The target was a cupin 2 barrel domain-containing protein from Halococcus, or possibly one domain of it. Its site combined strand residues, including an aromatic side chain, with neighboring loops and short helical stretches rich in acidic groups.

Target sequence: MSYTKVNYEETESTQGLHFLRDPLGCEDHGVSVLDAEPNWDGFEHDHADEGEEEVYVLVDGAATITVDDEDVAMDVGDAVRVSPGTTRQITTGDEGAQFVITGAP

Starting binder sequence: QLSSNELVRLMTKMFKEAEKIFKKLAKEGKDKEAKEEKERYIEEIEEFFRHNRDARRYAKMVIKQLIKKAIEEREKR

Modelled complex:
């Protein structure tokens, strides 16, 4: 078959994070869905070791992504690219948030 | 090899247990022992998550953050 379809709701999540790379069989990039609860603090991290560029697309709710200590407010439709060596952390307010997160390689 | 659902369940159990252990050891001033427990969790993650790049990376990040937060919470008091 020339395609693979997965509904992220068919996967279990950890802290609202659904990993789709392996279920989809992606070879060149990864995709995740994050369903972040209201008043949630994500952990601060980077991807320097993997050399992975990531894009965070907010598709529901509202959130802040903190990038190297700068707070970037996000509304639905916003996309933020984060370079591999840059520290990032997502936090949510009363609405929570849903993100599609992509990364490559 | 574990399925994606089995890996998520393992992560949930591991994070809950690790958080409890790190908080206890940090409160008791046993930072060396807490760091040794962190390394044990990292080794377990490398073994059980070896075929699941995203889960392995995420689990290691969570474990490292849990010990950091446990020490920070102790120092606020």
């Amino acid at each position: 078959m020339s395609y693979t379809k997965v509904n992220y709701e068919e996967t279990e999540s950890t802290q609202g994070l659904h990993f789709l790379r392996d279920p989809l069989g992606c070879e060149d990039h990864g995709v995740s869905v994050l369903d972040a609860e209201p008043n949630w603090d994500g952990f601060e991290h980077d991807h320097a070791d993997e050399g992975e560029e990531e894009v965070y697309v907010l598709v529901d709710g509202a959130a802040t992504i903190t990038v190297d200590d700068e707070d970037v407010a996000m509304d639905v439709g916003d996309a933020v690219r984060v370079s591999p060596g840059t520290t990032r952390q997502i936090t949510t307010g009363d609405e929570g948030a849903q993100f599609v997160i992509t990364g490559a390689p | 090899q574990l399925s994606s659902n089995e890996l998520v369940r393992l992560m949930t159990k591991m994070f809950k247990e690790a958080e409890k252990i790190f908080k206890k050891l940090a409160k008791e001033g046993k930072d060396k022992e807490a760091k040794e427990e962190k390394e044990r969790y990292i080794e377990e993650i490398e073994e059980f998550f070896r075929h699941n790049r995203d889960a392995r990376r995420y689990a290691k990040m969570v474990i490292k953050q849990l010990i950091k937060k446990a020490i920070e919470e102790r120092e606020k008091r």

All structures and binding effects described here were model predictions, and experiments might show something different.

The starting binder met the target mainly through its first and third helices. On helix 1, Asn5, Val8, Arg9 and Met11 lay along the target loop from Glu12 to Thr14. In a binder loop, Asn52 hydrogen-bonded to target Asp22. Helix 3 ran from target Phe19 and Arg21 across to His45 and Phe43.

The first mutant of the binder, Val8Ala/Met11Ala/Asp54Ala/Gln65Ile, came out behind the starting design in the prediction. Val8 and Met11 had rested on the target loop around Thr14, Asp54 had formed a salt bridge with target Arg21, and Gln65 had touched target Phe43. The mutant could not be placed reliably on the target. Lost packing and a lost charge pair were both plausible causes.

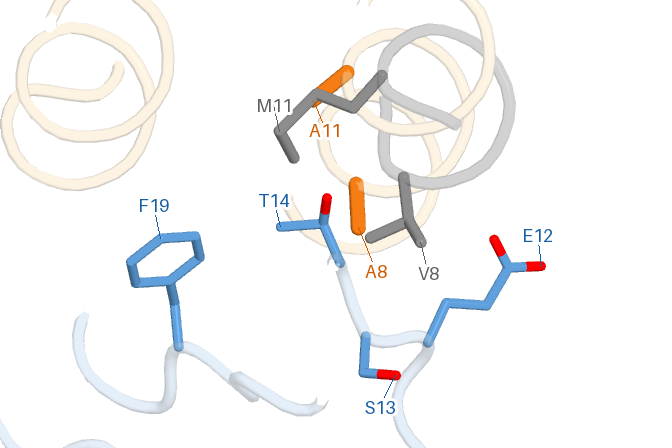
Binder changes Val8Ala and Met11Ala near target Glu12, Ser13, Thr14 and Phe19, with old side chains in gray, new ones in orange and target residues in blue. Only one of the repeated predictions is pictured each time, with dashes for its possible hydrogen bonds; the text goes by what most predictions agree on, which may be fewer bonds.

Asn52Asp was predicted to strengthen binding and was carried forward. The loop residue gave up its hydrogen bond to target Asp22 and put a like charge beside it, which would normally be unfavorable. Elsewhere, binder Ser4 gained a hydrogen bond to target Asp22, and binder Arg57 one to target His47. Any benefit therefore seemed indirect.

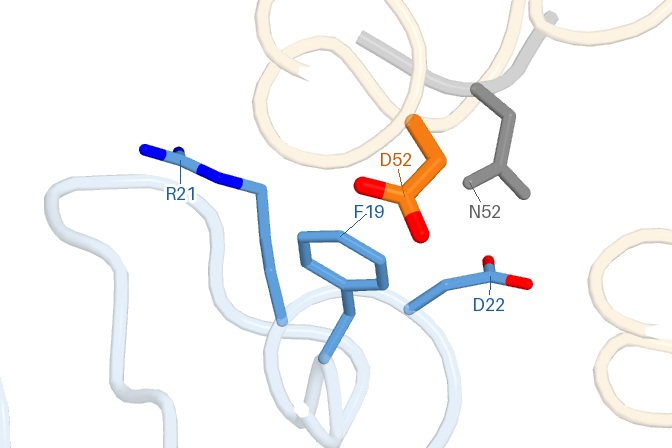
Binder change Asn52Asp near target Phe19, Arg21 and Asp22.

With Asn5Glu/Met61Val/Gln65Trp, the prediction fell far behind the best design so far, and no dependable binding geometry emerged. Binder Asn5 had hydrogen-bonded to the backbone of target Glu12, while Met61 and Gln65 had lain against target Phe43. A glutamate beside the acidic loop or a bulky tryptophan at Phe43 might have been responsible.

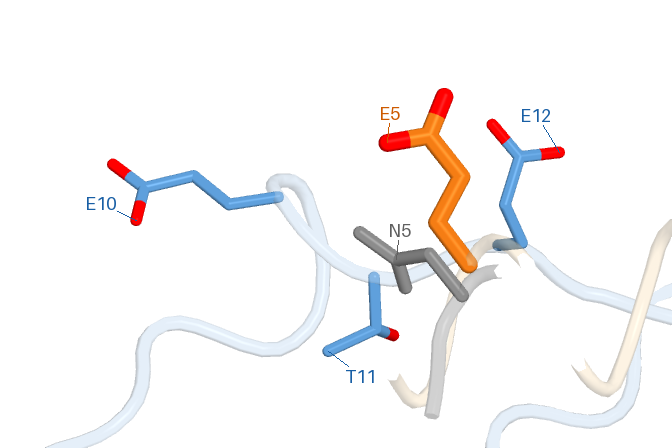
Binder change Asn5Glu near target Glu10, Thr11 and Glu12, with the mutant laid onto the earlier design's pose.

Ala55Lys/Met61Val/Leu66Met came out ahead in the prediction and became the best design so far. Binder Lys55 lay against target Phe19 as the alanine had, plausibly through the hydrocarbon part of its side chain. The shorter Val61 kept target His45 but no longer reached Phe43, and binder position 66 had no lasting contact either way. No single change could be credited, although Val61 was evidently tolerated.

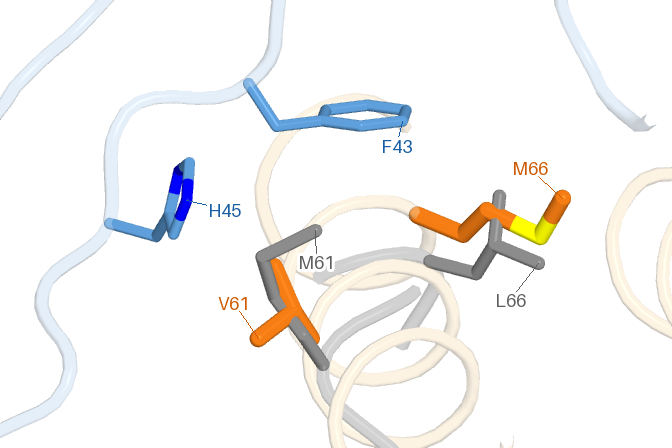
Binder changes Met61Val and Leu66Met, with target Phe43 and His45.

Asp52Ser was predicted to weaken binding greatly, leaving the binder without a reliable placement. Since it removed a negative charge from beside target Asp22, the contacts did not explain the loss.

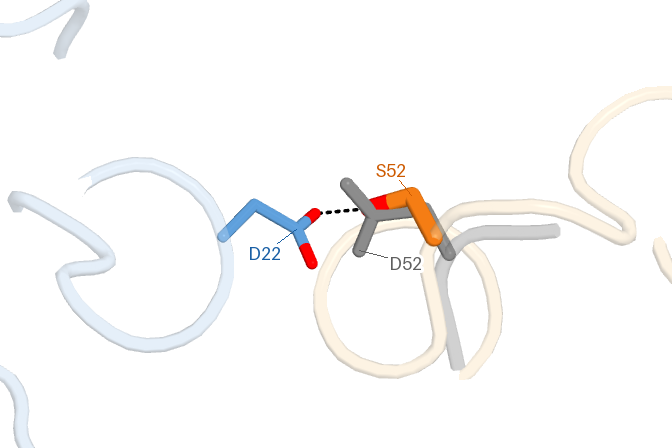
Binder change Asp52Ser beside target Asp22.

The prediction put Arg57Ala ahead, and the change was kept. The arginine on helix 3 had hydrogen-bonded to target His47 and paired with target Glu52, whereas alanine only touched target Glu50. Binder Arg53, however, gained a hydrogen bond to the target's Glu50 backbone and contact with its Pro105. Removing the long side chain may have let the start of the helix settle more favorably.

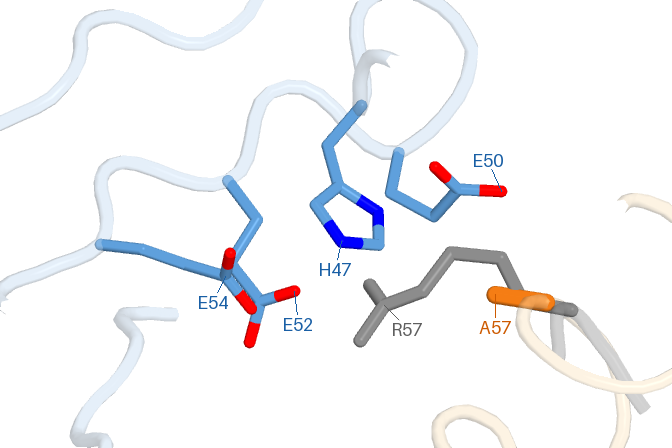
Binder change Arg57Ala near target His47, Glu50 and Glu52.

Ile45Ala/Tyr58Ala/Gln65Ala was also predicted to strengthen binding and was carried forward. Binder Tyr58 had covered target Thr14, Leu17 and Phe19, of which alanine kept only Phe19. Ala65 stayed on target Phe43 but lost the glutamine's hydrogen bond to the Glu44 backbone, and binder position 45 lay outside the interface. Binder Val8 and Met11 now met target Thr14, and Met11 also reached Phe19, suggesting that the smaller side chains together made room for helix 1.

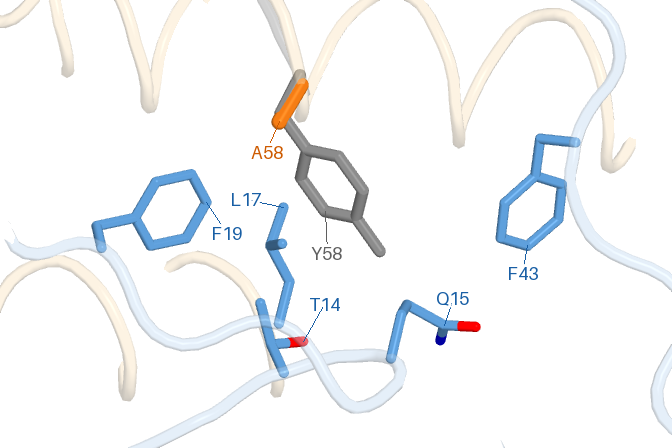
Binder change Tyr58Ala near target Thr14, Gln15, Leu17, Phe19 and Phe43.

Ser4Lys/Arg9Lys/Asp54Arg/Lys55Leu came out far behind in the prediction and yielded no trustworthy complex. Binder Ser4 had touched target Asp22 and Pro23, Arg9 had paired with target Glu12, and Lys55 had rested on target Phe19. The most obvious suspect was Asp54Arg, which replaced the partner of target Arg21 with a like charge, but it was not tested alone.

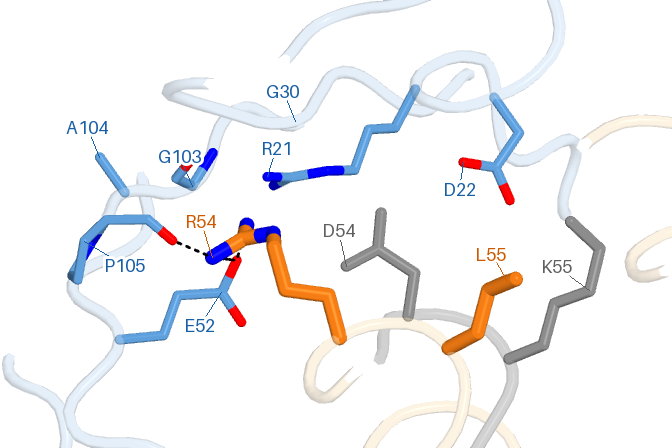
Binder changes Asp54Arg and Lys55Leu near target Arg21, Asp22, Glu52 and Pro105.

Phe15Leu/Arg53Lys/Ala58Trp/Lys76Ala left predicted binding about the same and was not kept. Binder Trp58 spread over target Gln15, Leu17, Phe19 and Phe43 and hydrogen-bonded to the Thr14 backbone. Meanwhile, binder Leu15 only grazed target Thr14, and Lys53 lost the arginine's hydrogen bond to the target's Glu50 backbone. Binder position 76 stayed clear of the target. Gains and losses may have canceled, but position 58 could evidently hold a large ring.

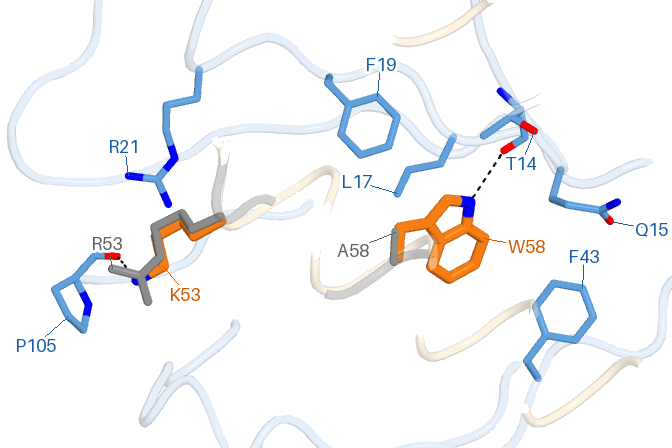
Binder changes Arg53Lys and Ala58Trp near target Thr14, Leu17, Phe19, Arg21 and Pro105.

A large weakening was predicted for Asp54Trp/Lys55Arg/Ala58Leu/Lys60Glu, whose position on the target was uncertain. It altered binder residues 54, 55 and 58, all of which had touched target Phe19, and removed the salt bridge to target Arg21. It also put an acid at binder position 60, near target Asp49. Crowding, the lost charge pair or repulsion could each have contributed.

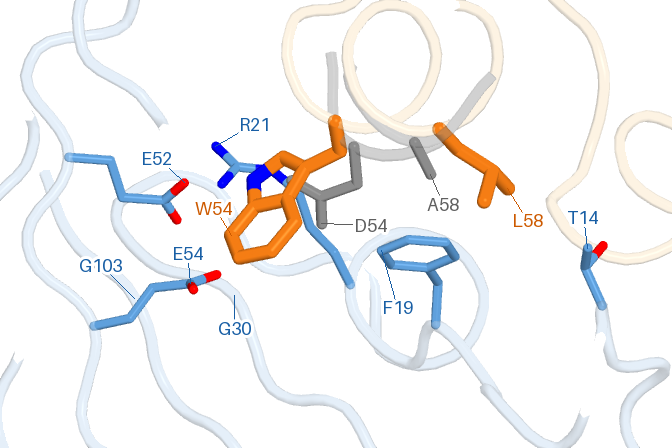
Binder changes Asp54Trp and Ala58Leu near target Thr14, Phe19, Arg21 and Glu52.

Arg9Tyr/Asp54His/Ala65Met likewise trailed far behind in the prediction, with no well-defined complex. Tyrosine and histidine could not reproduce the binder's salt bridges to target Glu12 and Arg21, and methionine added bulk at target Phe43. The missing charge pairs seemed the likelier explanation.

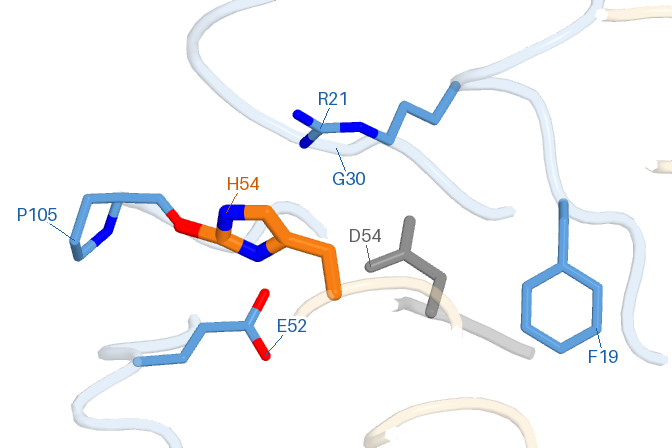
Binder change Asp54His near target Phe19, Arg21 and Glu52.

Ile63Val was predicted to weaken binding sharply, and the binder could no longer be placed with confidence. This helix 3 residue had made no consistent contact with the target, so the interface offered no explanation. The missing methyl group may have mattered to the binder's own packing.

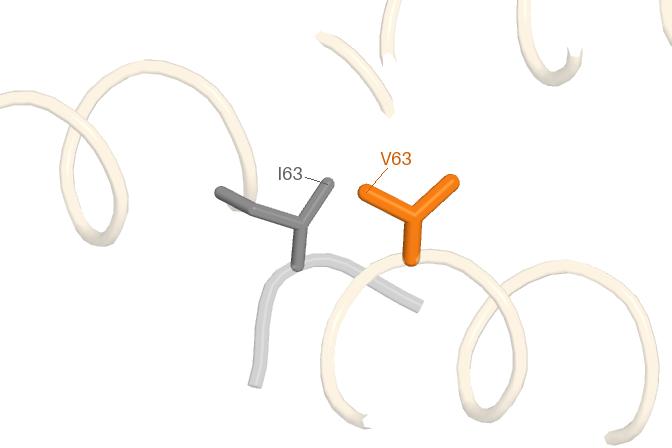
Binder change Ile63Val, with no target residue near enough to be drawn.

Val62Ile made little difference to predicted binding, and valine was retained. Both binder side chains lay against target Gln15 and Phe43, so the extra methyl group apparently fitted without adding anything useful.

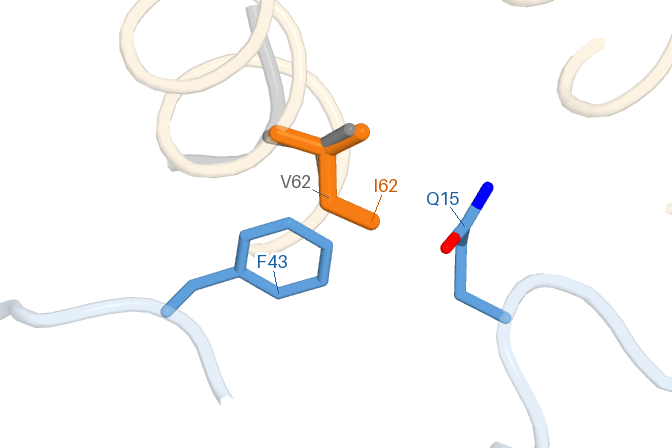
Binder change Val62Ile with target Gln15 and Phe43.

Ser4Asp came out far behind in the prediction. The serine had sat against target Asp22 and Pro23, but the aspartate held neither, perhaps because Asp22 repelled it. The binder shifted, and its Asn5 and Val8 lost target Glu12. New salt bridges from binder Arg53 and Lys60 to the target's Asp49, Glu50 and Glu52 patch did not compensate.

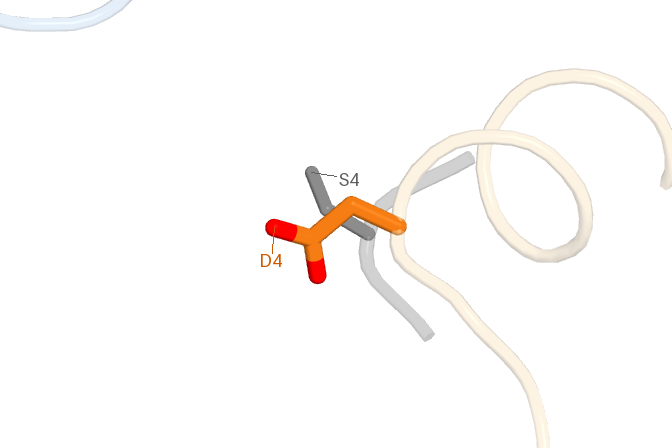
Binder change Ser4Asp, with the old binder laid onto the new pose and no target residue near enough to be drawn.

For Arg9Ser/Asp54Glu/Lys55Ala, predicted binding was much weaker and no reliable arrangement was found. The binder lost its salt bridge to target Glu12 and shortened a side chain lying on target Phe19. Glu54 preserved the charge facing target Arg21, so either its extra length mattered or the accompanying changes caused the loss.

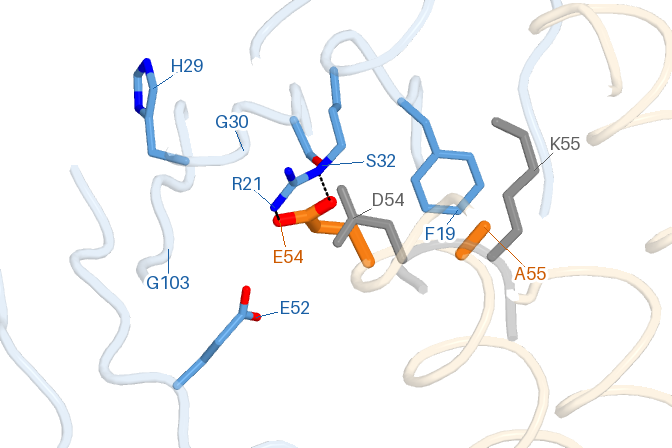
Binder changes Asp54Glu and Lys55Ala near target Phe19, Arg21 and Glu52.

Met11Lys was predicted to weaken binding substantially. Binder Met11 had packed against target Thr14 and Phe19, whereas lysine made no lasting contact. The binder moved and its Asn5 let go of target Glu12, although salt bridges formed elsewhere. A charged group was probably a poor substitute at this largely nonpolar contact.

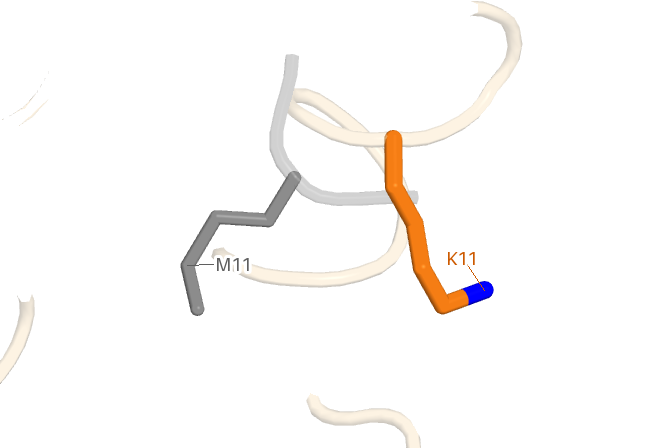
Binder change Met11Lys, with the old binder laid onto the new pose and no target residue near enough to be drawn.

Ile21Thr/Lys35Glu/Asp52Ser/Lys69Arg came out ahead in the prediction and became the best design so far. Binder Arg69 reached a target loop that the lysine had not held, hydrogen-bonding to the Asp41 and Gly42 backbones and lying on Phe43. Binder Ser52 hydrogen-bonded to target Asp22, which also gained a salt bridge from binder Lys55. Binder positions 21 and 35 remained off the interface. Because Asp52Ser alone had fared badly in an earlier design, its effect apparently depended on the rest of the sequence.

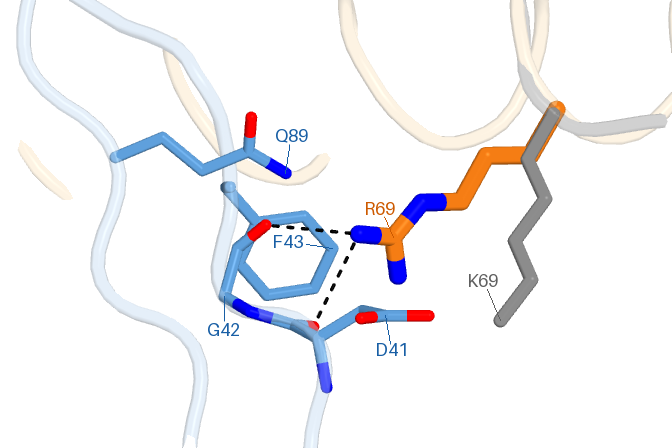
Binder change Lys69Arg near target Asp41, Gly42, Phe43 and Gln89.

Val61Lys fell far behind in the prediction, with no dependable placement. Binder Val61 had rested on target His45, as methionine had before it. This contact seemed to suit a nonpolar side chain better than a charged one, despite the acidic target residues nearby.

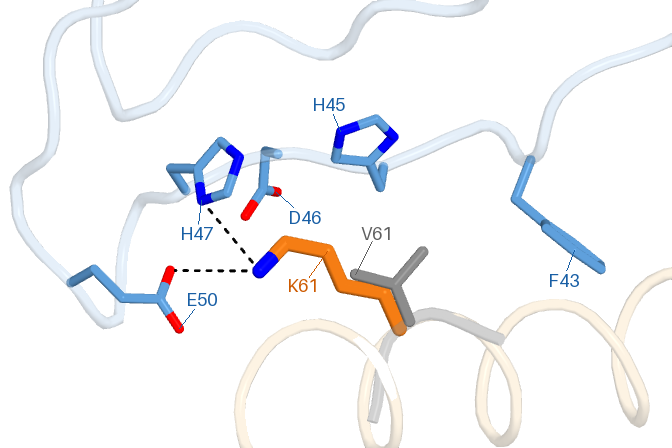
Binder change Val61Lys near target Phe43, His45, His47 and Glu50.

Lys55Ala was predicted to weaken binding markedly. The lysine had both packed against target Phe19 and paired with target Asp22, and alanine did neither. Binder Val8 also lost target Phe19, and Met11 lost Thr14. Alanine had touched Phe19 in the starting design, so the interface had probably come to depend on the lysine as other residues changed.

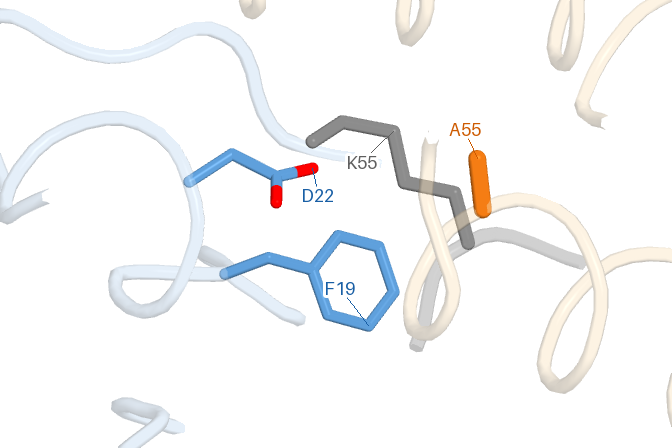
Binder change Lys55Ala with target Phe19 and Asp22.

The best design overall was thus the one produced by Ile21Thr/Lys35Glu/Asp52Ser/Lys69Arg, which also carried Ile45Ala, Ala55Lys, Arg57Ala, Tyr58Ala, Met61Val, Gln65Ala and Leu66Met. It came out far ahead of the starting design in the prediction, with a confidently modelled interface.

Final binder sequence: QLSSNELVRLMTKMFKEAEKTFKKLAKEGKDKEAEEEKERYIEEAEEFFRHSRDKRAAAKVVIKAMIKRAIEEREKR

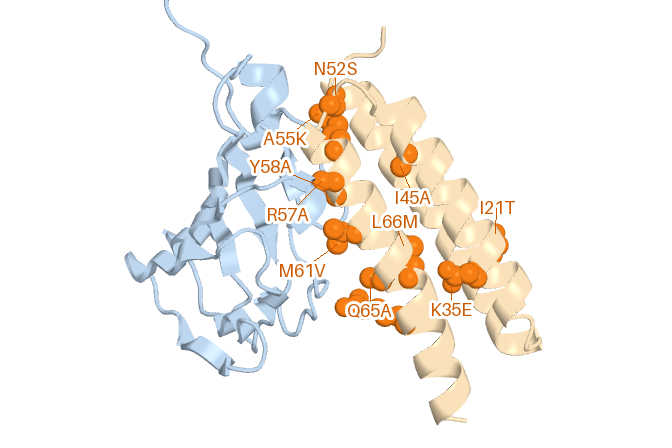
The whole final complex, with the target in pale blue, the binder in pale orange and side chains that differ from the start as orange spheres.

Taken together, the predictions favored nonpolar packing on the target's Thr14, Phe19, Phe43 and His45, bordered by well-placed polar groups. Binder Val8 and Met11 covered Thr14 and Phe19, Val61 met His45, and valine or isoleucine at binder position 62 met Phe43. Alanine was preferred to arginine at binder position 57 and sufficed at 58 and 65. Around this patch, the favored design paired binder Lys55 and Ser52 with target Asp22, Asp54 with target Arg21, and Asn5 and Arg9 with target Glu12, while Arg53 and Arg69 hydrogen-bonded to the target backbone. Every mutant that replaced binder Asp54 came out behind, though always with other changes present.

The predictions disfavored lysine at binder positions 11 and 61, aspartate at 4, and shortening Lys55 or Ile63, even though Ile63 lay off the interface. Nor did they reward charge pairs for their own sake: extra salt bridges to the target's Asp49, Glu50 and Glu52 did not make up for loosening the hold of helix 1 on the target loop from Glu12 to Thr14.